Reading an antibody interface on a putative Ekhidna endonuclease

A phenylalanine sits on a strand between two glutamates, offering an aromatic ring in acidic surroundings. It belongs to our target, a putative endonuclease from Ekhidna, and the binder is an antibody Fv.

Target sequence: MYYVYILSNYSKTVFYVGMTDDPGRRMYEHKNKIYPGFTEKYNCDLLLYYEEFEGSDQAAHREHQLKRYRKEWKRNLIDSLNPDWKDLTDRFPFEP

Starting design: VH: QVQLQESGPGLVAPSQSLSITCTVSGFSLTSSSVNWVRQPPGKGLEWLGMIWGKGSTAYNSALKSRLSISKDNSKSQVFLKMNSLHTDDTARYYCARSLMRTLSYWGQGTTLTVSS VL: DIVLTQSPASLSASVGETVTITCRASGNVVDLLAWYQQKQGKSPQLLVYYASTLADGVPSRFSGSGSGTQYSLKINSLQPEDFGSYYCQHSYDILFTFGGGTKLEIK

Folding the sequences together gives this model.
Amino acid sequence: MYYVYILSNYSKTVFYVGMTDDPGRRMYEHKNKIYPGFTEKYNCDLLLYYEEFEGSDQAAHREHQLKRYRKEWKRNLIDSLNPDWKDLTDRFPFEP
Amino acid sequence: QVQLQESGPGLVAPSQSLSITCTVSGFSLTSSSVNWVRQPPGKGLEWLGMIWGKGSTAYNSALKSRLSISKDNSKSQVFLKMNSLHTDDTARYYCARSLMRTLSYWGQGTTLTVSS
Amino acid sequence: DIVLTQSPASLSASVGETVTITCRASGNVVDLLAWYQQKQGKSPQLLVYYASTLADGVPSRFSGSGSGTQYSLKINSLQPEDFGSYYCQHSYDILFTFGGGTKLEIK
């Protein structure tokens, strides 16, 4: 199972689109800044939205589409799954 | 390898209750959502409701008072109950697995006729 | 609640023609729109999801397009096996809503 997801910073003004086959591990890595990059630099560690796919090619195509969305469309997608804008990380438990 | 198969009574009298079973294979009910959809003869598709992997449910608001969805994870079965049947409930009833915010896998459906 | 209006309700076309079916939403569904094909006596089958992505095994003569409140399904070079009913569906509220359907008949 593959996931395309949207993260934000605390103030919900910066968004990041990523893809993973292990959302629990990936969110642990984001929250602990294990790897340098965009989410580490801009503090994007809130999981606000995700989509599930059976195939990696499907997920990769969708990730590319979502990366090109304007902020307004990303906010609309988040509203459709997560109208309270809560951190959804606990839907993917992970134990390091 | 993913399969869904509906089984039900076929014919039921008005005012009685419907019980339809969806038996699934190739995926776990604990990690996937299953939906019920019906189609009256010659008419379109109508979503009835769903049950999530964790057991919460949601229903079509127009039918919510008459519907109940439950499951038995160990038997790989999802159950649809509908009370107070009338002839307008005559339809083909499908169960379907949702993925990618779509109904990706469908059973073949079972026909319910509500007739006196 | 966001409702879907499909047009036309029925359509006749010849093999080899290109047809377009439309789906209008009463509110923005943010590309959370799918298309299904249902052949007579069969279960629906997913054709397109997220407005424009073909499901696995669907011929490339099918394409989905649109955004916001206006979506379309296009079938290029119509084949005899393409006739049947077509439905759009949105999942904007996590719940599923279907359009009224379009019956495609071959002349």

All structures and outcomes here are computed predictions, not measurements. Numbering runs sequentially along each chain. Binder residues are marked VH or VL, and unmarked residues belong to the target.

At the start, that phenylalanine, F53, meets VH M100, VL Y49 and VL Y50, while VH R97 forms a salt bridge with E54. Other binder residues reach the helix carrying L77, S80 and L81. Each candidate is built from the best design so far and compared with it.

Q: Would you expect VH R101→K + VL D31→S + VL L32→V + VL Y92→P to destabilise the complex?

A: Yes, it is likely destabilised. Originally VH R101 hydrogen-bonds to S80, VL D31 hydrogen-bonds to Y69, VL L32 rests against L77 and VL Y92 against S80. Lysine keeps the charge but offers fewer hydrogen-bond donors, and the other newcomers are smaller. No reliable pose emerges, and no single replacement can be blamed.

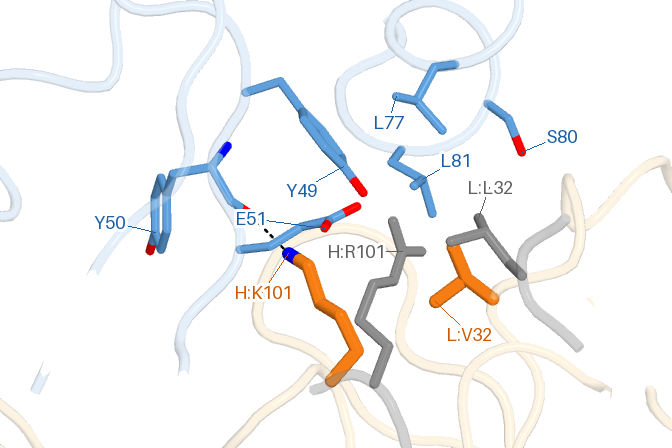
VH R101→K and VL L32→V near L77, S80 and L81, with old side chains gray, new ones orange and target residues blue. Only one of the repeated predictions is pictured each time, with dashes for its possible hydrogen bonds; the text goes by what most predictions agree on, which may be fewer bonds.

Q: In which direction does VH G53→S + VH M100→S + VL L32→N + VL Y92→T push binding?

A: Sharply downward, the prediction says. VH G53 has no steady contact, but the others cover F53, L77 and S80. Small polar side chains plausibly cover them less well, though the new arrangement is too uncertain to tell.

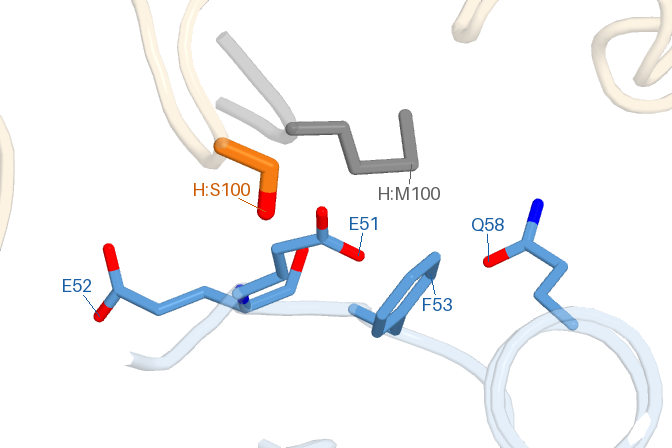
VH M100→S, overlaid on the earlier pose, near E52, F53 and Q58.

Q: I'm tempted to drop VH L99→S + VH R101→L + VH Y105→P + VL D56→N. Would I miss a better binder?

A: No, predicted binding falls steeply. VH L99 lies against M1 and E54, and VL D56 only grazes Q58. Leucine and proline cannot make the side-chain hydrogen bonds of VH R101 to S80 and VH Y105 to E54. Any of these changes may contribute, and the pose is unresolved.

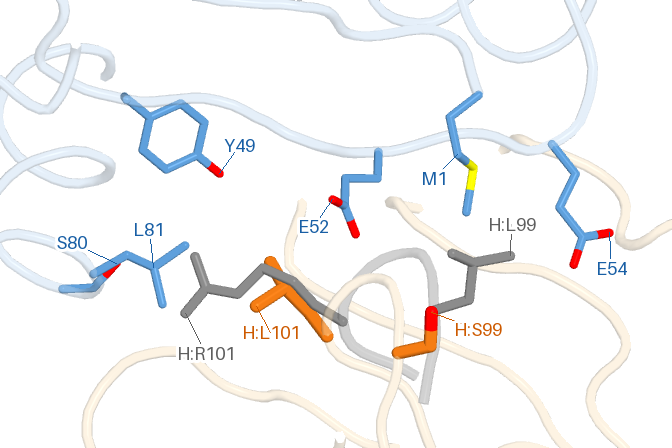
VH R101→L and VH L99→S near M1, E54, S80 and L81.

Q: Is VL Y50→E an improvement or a regression?

A: A large predicted regression. This CDR-L2 tyrosine lies against E51, F53 and R62. Glutamate might pair with R62, but it removes the ring and brings negative charge toward E51. No dependable pose remains.

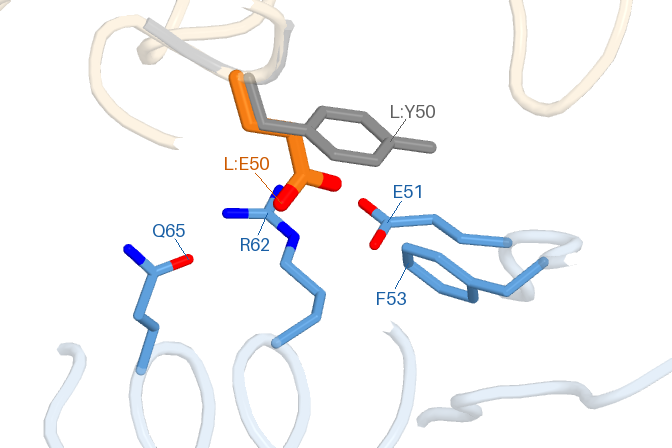
VL Y50→E, overlaid on the earlier pose, near E51, F53 and R62.

Q: What is the effect of VH L99→A + VH M100→S + VH R101→Q + VL Y92→T?

A: Strongly negative, as modelled, with the binder's placement left unclear. Consecutive CDR-H3 side chains facing M1, F53 and S80 all shrink, as does the CDR-L3 residue beside S80. Lost contact surface is a plausible shared cause.

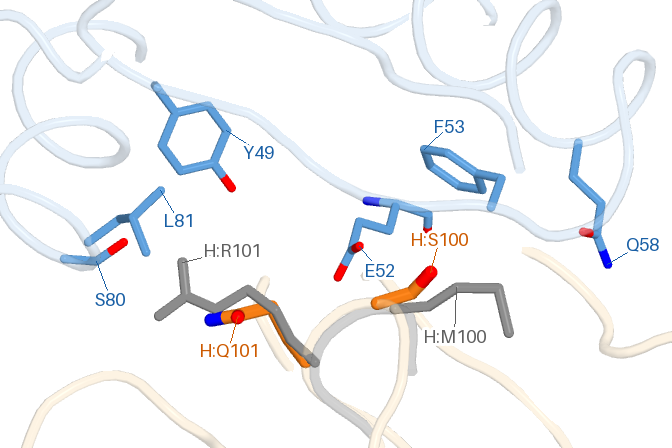
VH R101→Q and VH M100→S, overlaid on the earlier pose, near F53, S80 and L81.

Q: Is binding impaired by VL Y50→M?

A: Yes, severely, by prediction. Methionine is hydrophobic but flexible, with no flat face to offer E51, F53 and R62. The binder finds no settled position, suggesting that a greasy side chain alone is not enough.

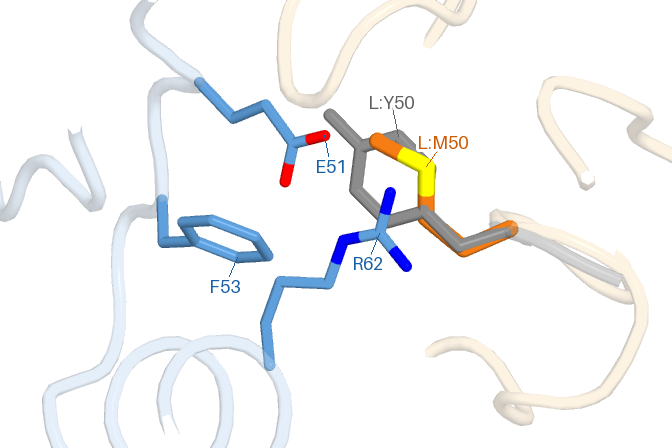
VL Y50→M near E51, F53 and R62.

Q: Would you expect VL Y50→G to destabilise the complex?

A: Yes, probably greatly. Glycine leaves no side chain against F53 and its neighbours, and may also loosen the loop. The pose is again uncertain.

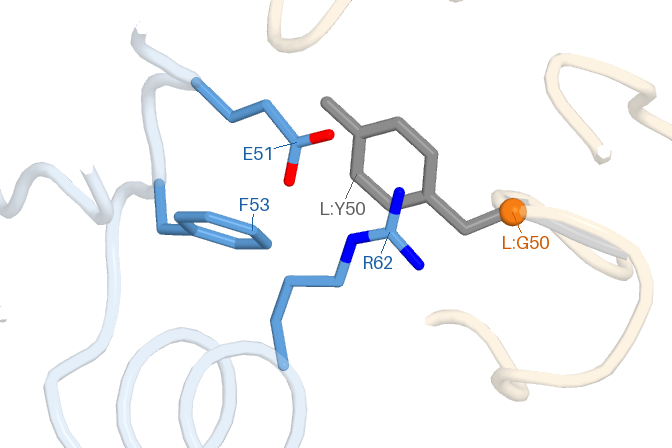
VL Y50→G, overlaid on the earlier pose, near E51, F53 and R62.

Q: Which way does VH L99→Y push binding?

A: Downward, in the prediction. Leucine fits against M1 and E54. A bulkier, stiffer ring may crowd that spot, although there is no trustworthy pose to confirm it.

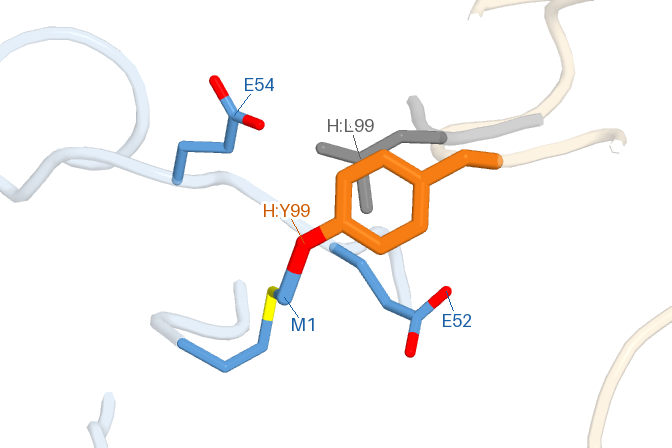
VH L99→Y near M1, E52 and E54.

Q: Would dropping VH Y105→R mean missing a better binder?

A: No, it is expected to bind about the same, so it is not carried forward. Tyrosine hydrogen-bonds to E54, whereas arginine only brushes it despite the complementary charge. The VL Y49 hydrogen bond to Q58 also disappears. Neither bond seems essential.

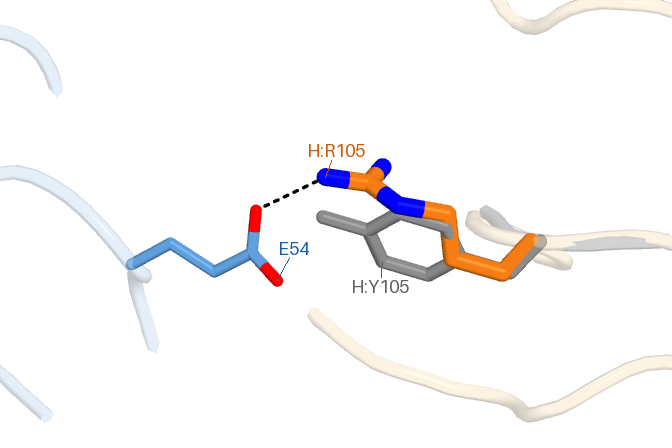
VH Y105→R near E54.

Q: Is VL Y92→R an improvement or a regression?

A: A predicted regression. The tyrosine rests on S80, and a flexible, charged arginine may cover that patch of helix less well. The acidic D79 is nearby, but no credible pose supports a pairing.

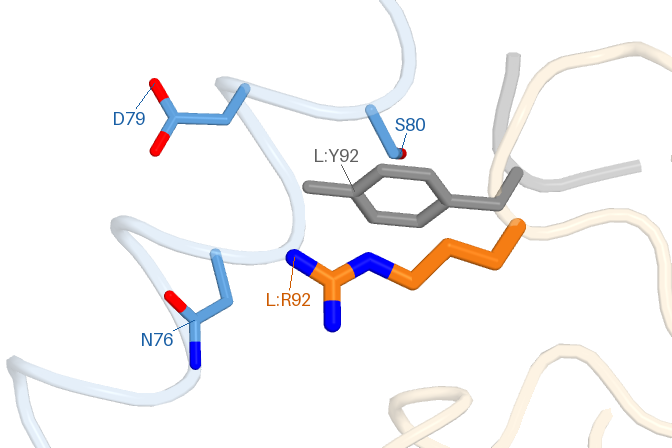
VL Y92→R near N76, D79 and S80.

Q: What is the effect of VL V30→I + VL L32→T + VL Y50→N + VL D56→G?

A: Very negative, by computation, and the docking becomes uncertain. VL V30 touches W73, N76 and L77, VL L32 shares L77, and VL D56 is peripheral. Losing the VL Y50 ring could be enough, given the earlier candidates, but the other replacements may add to it.

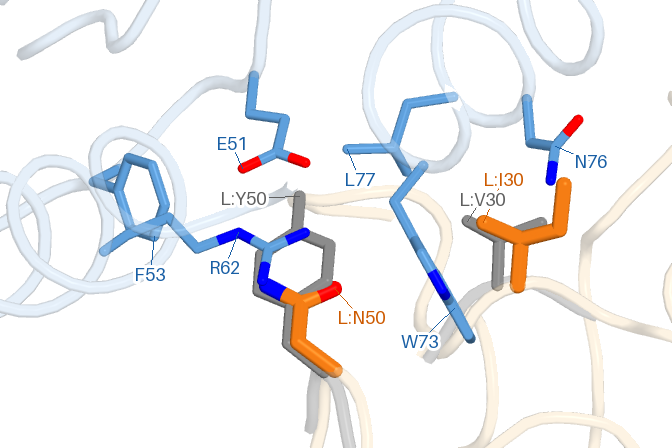
VL V30→I and VL Y50→N, overlaid on the earlier pose, near F53, R62, W73 and L77.

Q: Is binding impaired by VL L32→Y?

A: Yes, the predicted loss is large. Leucine against L77 is a natural hydrophobic pairing. Tyrosine may be too big for the space or bring an unwelcome hydroxyl, and no convincing pose is found.

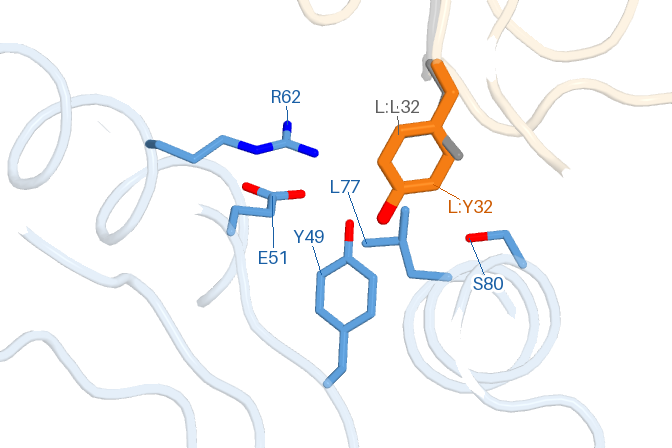
VL L32→Y, overlaid on the earlier pose, near E51, L77 and S80.

Q: Would you expect VL D31→S + VL Y50→I + VL D56→Y + VL Y92→L to destabilise the complex?

A: Yes, it is likely much less stable. Aliphatic side chains replace the rings facing F53 and S80, the hydrogen-bond partner of Y69 shortens, and bulk arrives near Q58. Without a clear pose, their effects cannot be separated. The starting design remains the best design so far.

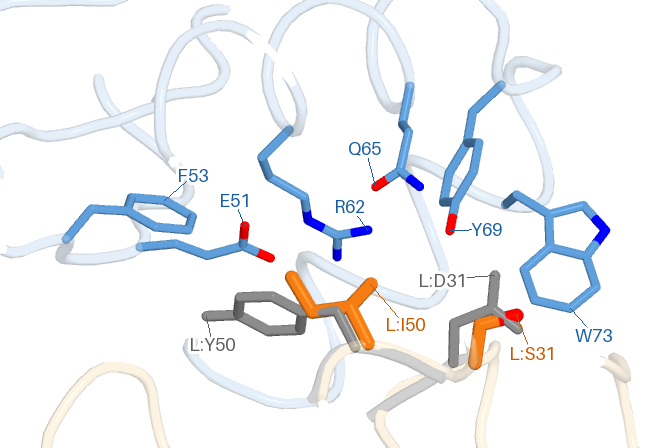
VL Y50→I and VL D31→S, overlaid on the earlier pose, near F53, R62 and Y69.

Q: In which direction does VL Y50→F push binding?

A: Strongly upward, as predicted, and it is carried forward. Phenylalanine keeps the contacts with E51, F53 and R62 and sheds only the hydroxyl. Elsewhere, VH M100 gains a backbone-to-backbone hydrogen bond with E52, and VH R101 gains a hydrogen bond to the target's Y49. Meanwhile VL Y49 loses its bond to Q58, VL S52 its bond to Q65, and VL S67 its contact with W73. The site apparently wants the ring, and removing the hydroxyl may let the binder settle closer to the strand.

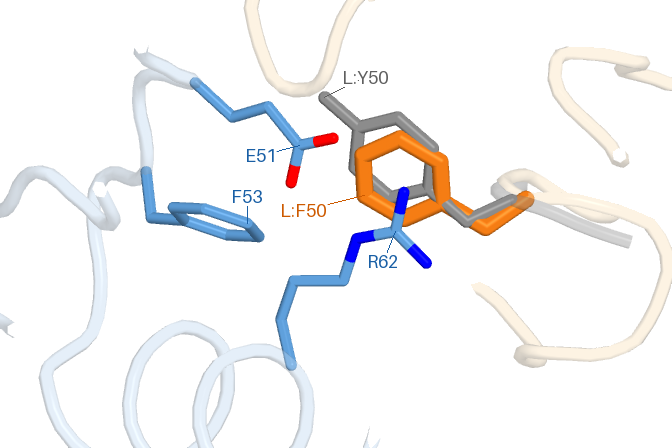
VL Y50→F near E51, F53 and R62.

Q: If I dropped VH K54→Y, would I miss a better binder?

A: Yes, it is predicted to bind far better, and it joins VL F50 in the best design so far. The CDR-H2 lysine hardly reaches D90 and R91, while tyrosine both lies against R91 and hydrogen-bonds to it. A neutral aromatic ring plausibly suits an arginine better than another positive charge does.

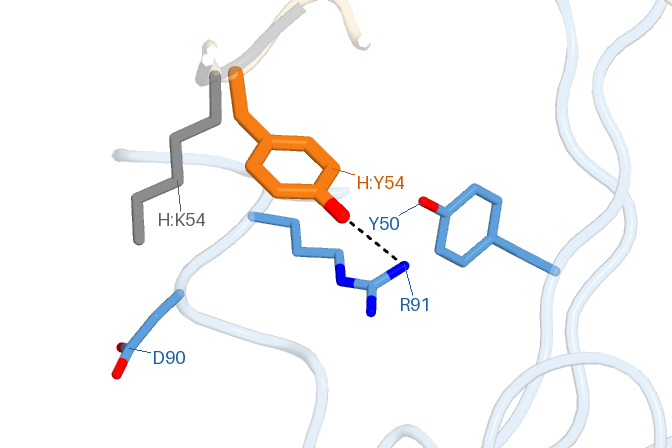
VH K54→Y near the target's Y50, D90 and R91.

Q: Is VH S31→T + VL S52→D + VL S91→N + VL D93→N an improvement or a regression?

A: A predicted improvement, and all are kept. Before and after, VH 31 skims M1, Y3 and E52, VL 91 skims S80, and VL 52 has no steady partner. VL N93 loses the backbone hydrogen bond that VL D93 makes with S80. Elsewhere, VH R101 gains contact with L81 and VH L99 loses contact with E54. These shifts do not clearly explain the gain or single out a replacement.

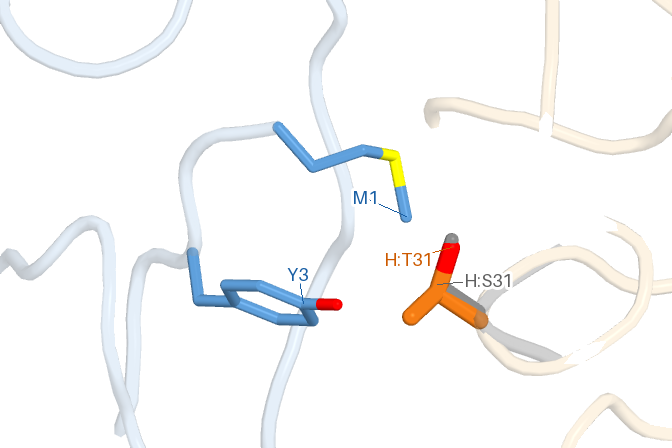
VH S31→T near M1 and Y3.

Q: What is the effect of VH R101→Q?

A: Strongly negative, in the model, so arginine stays. It hydrogen-bonds to the target's Y49 and to both side chain and backbone of S80, while lying along E51 and L81. Glutamine still touches E51 and L81, but hydrogen-bonds to the backbone of the target's Y50 instead. VL I94 also loses its backbone bond with S80. New contacts of VH L99 with E54 and VL L32 with L81 do not compensate. Arginine's reach and charged, branched tip probably help it bridge strand and helix.

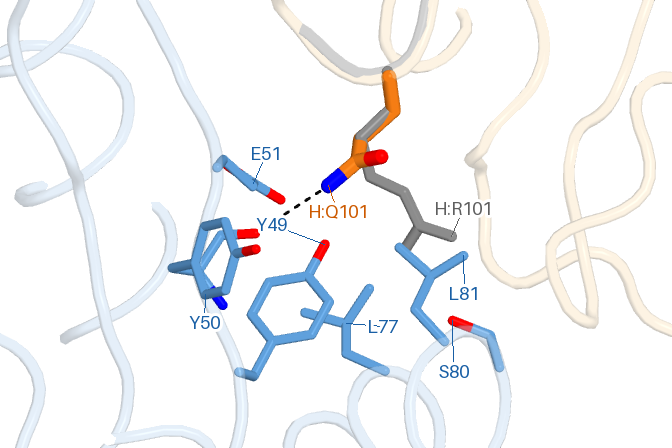
VH R101→Q near the target's Y49, Y50, E51, S80 and L81.

The overall best design carries VH S31→T + VH K54→Y + VL Y50→F + VL S52→D + VL S91→N + VL D93→N. It is predicted to bind far better than the start, with a confidently modelled interface.

Final design: VH: QVQLQESGPGLVAPSQSLSITCTVSGFSLTTSSVNWVRQPPGKGLEWLGMIWGYGSTAYNSALKSRLSISKDNSKSQVFLKMNSLHTDDTARYYCARSLMRTLSYWGQGTTLTVSS VL: DIVLTQSPASLSASVGETVTITCRASGNVVDLLAWYQQKQGKSPQLLVYFADTLADGVPSRFSGSGSGTQYSLKINSLQPEDFGSYYCQHNYNILFTFGGGTKLEIK

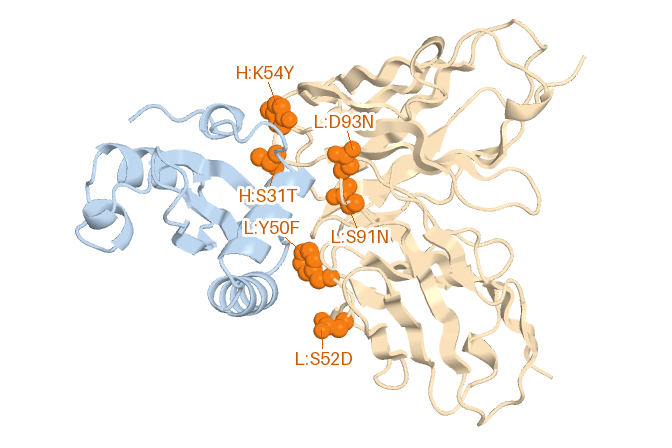
The final complex, with the target pale blue, the binder pale orange and side chains that differ from the start as orange spheres.

For this target, the predictions favor a hydroxyl-free aromatic ring at VL 50 against E51, F53 and R62, a tyrosine at VH 54 against R91, and an arginine at VH 101 spanning the target's Y49 and S80. They also favor leucine at VL 32 and VH 99, and tyrosine over arginine at VL 92. The modelled interface further relies on VH R97 pairing with E54, VH M100 meeting E52 and F53, and VL V30 and VL I94 lining the helix, though none of these is tested alone.

The predictions argue against non-aromatic residues at VL 50, tyrosine at VL 32 or VH 99, and shortening VH R101 to glutamine. Adding positive charge to this acidic surface is no automatic gain, as arginine at VH 105 suggests.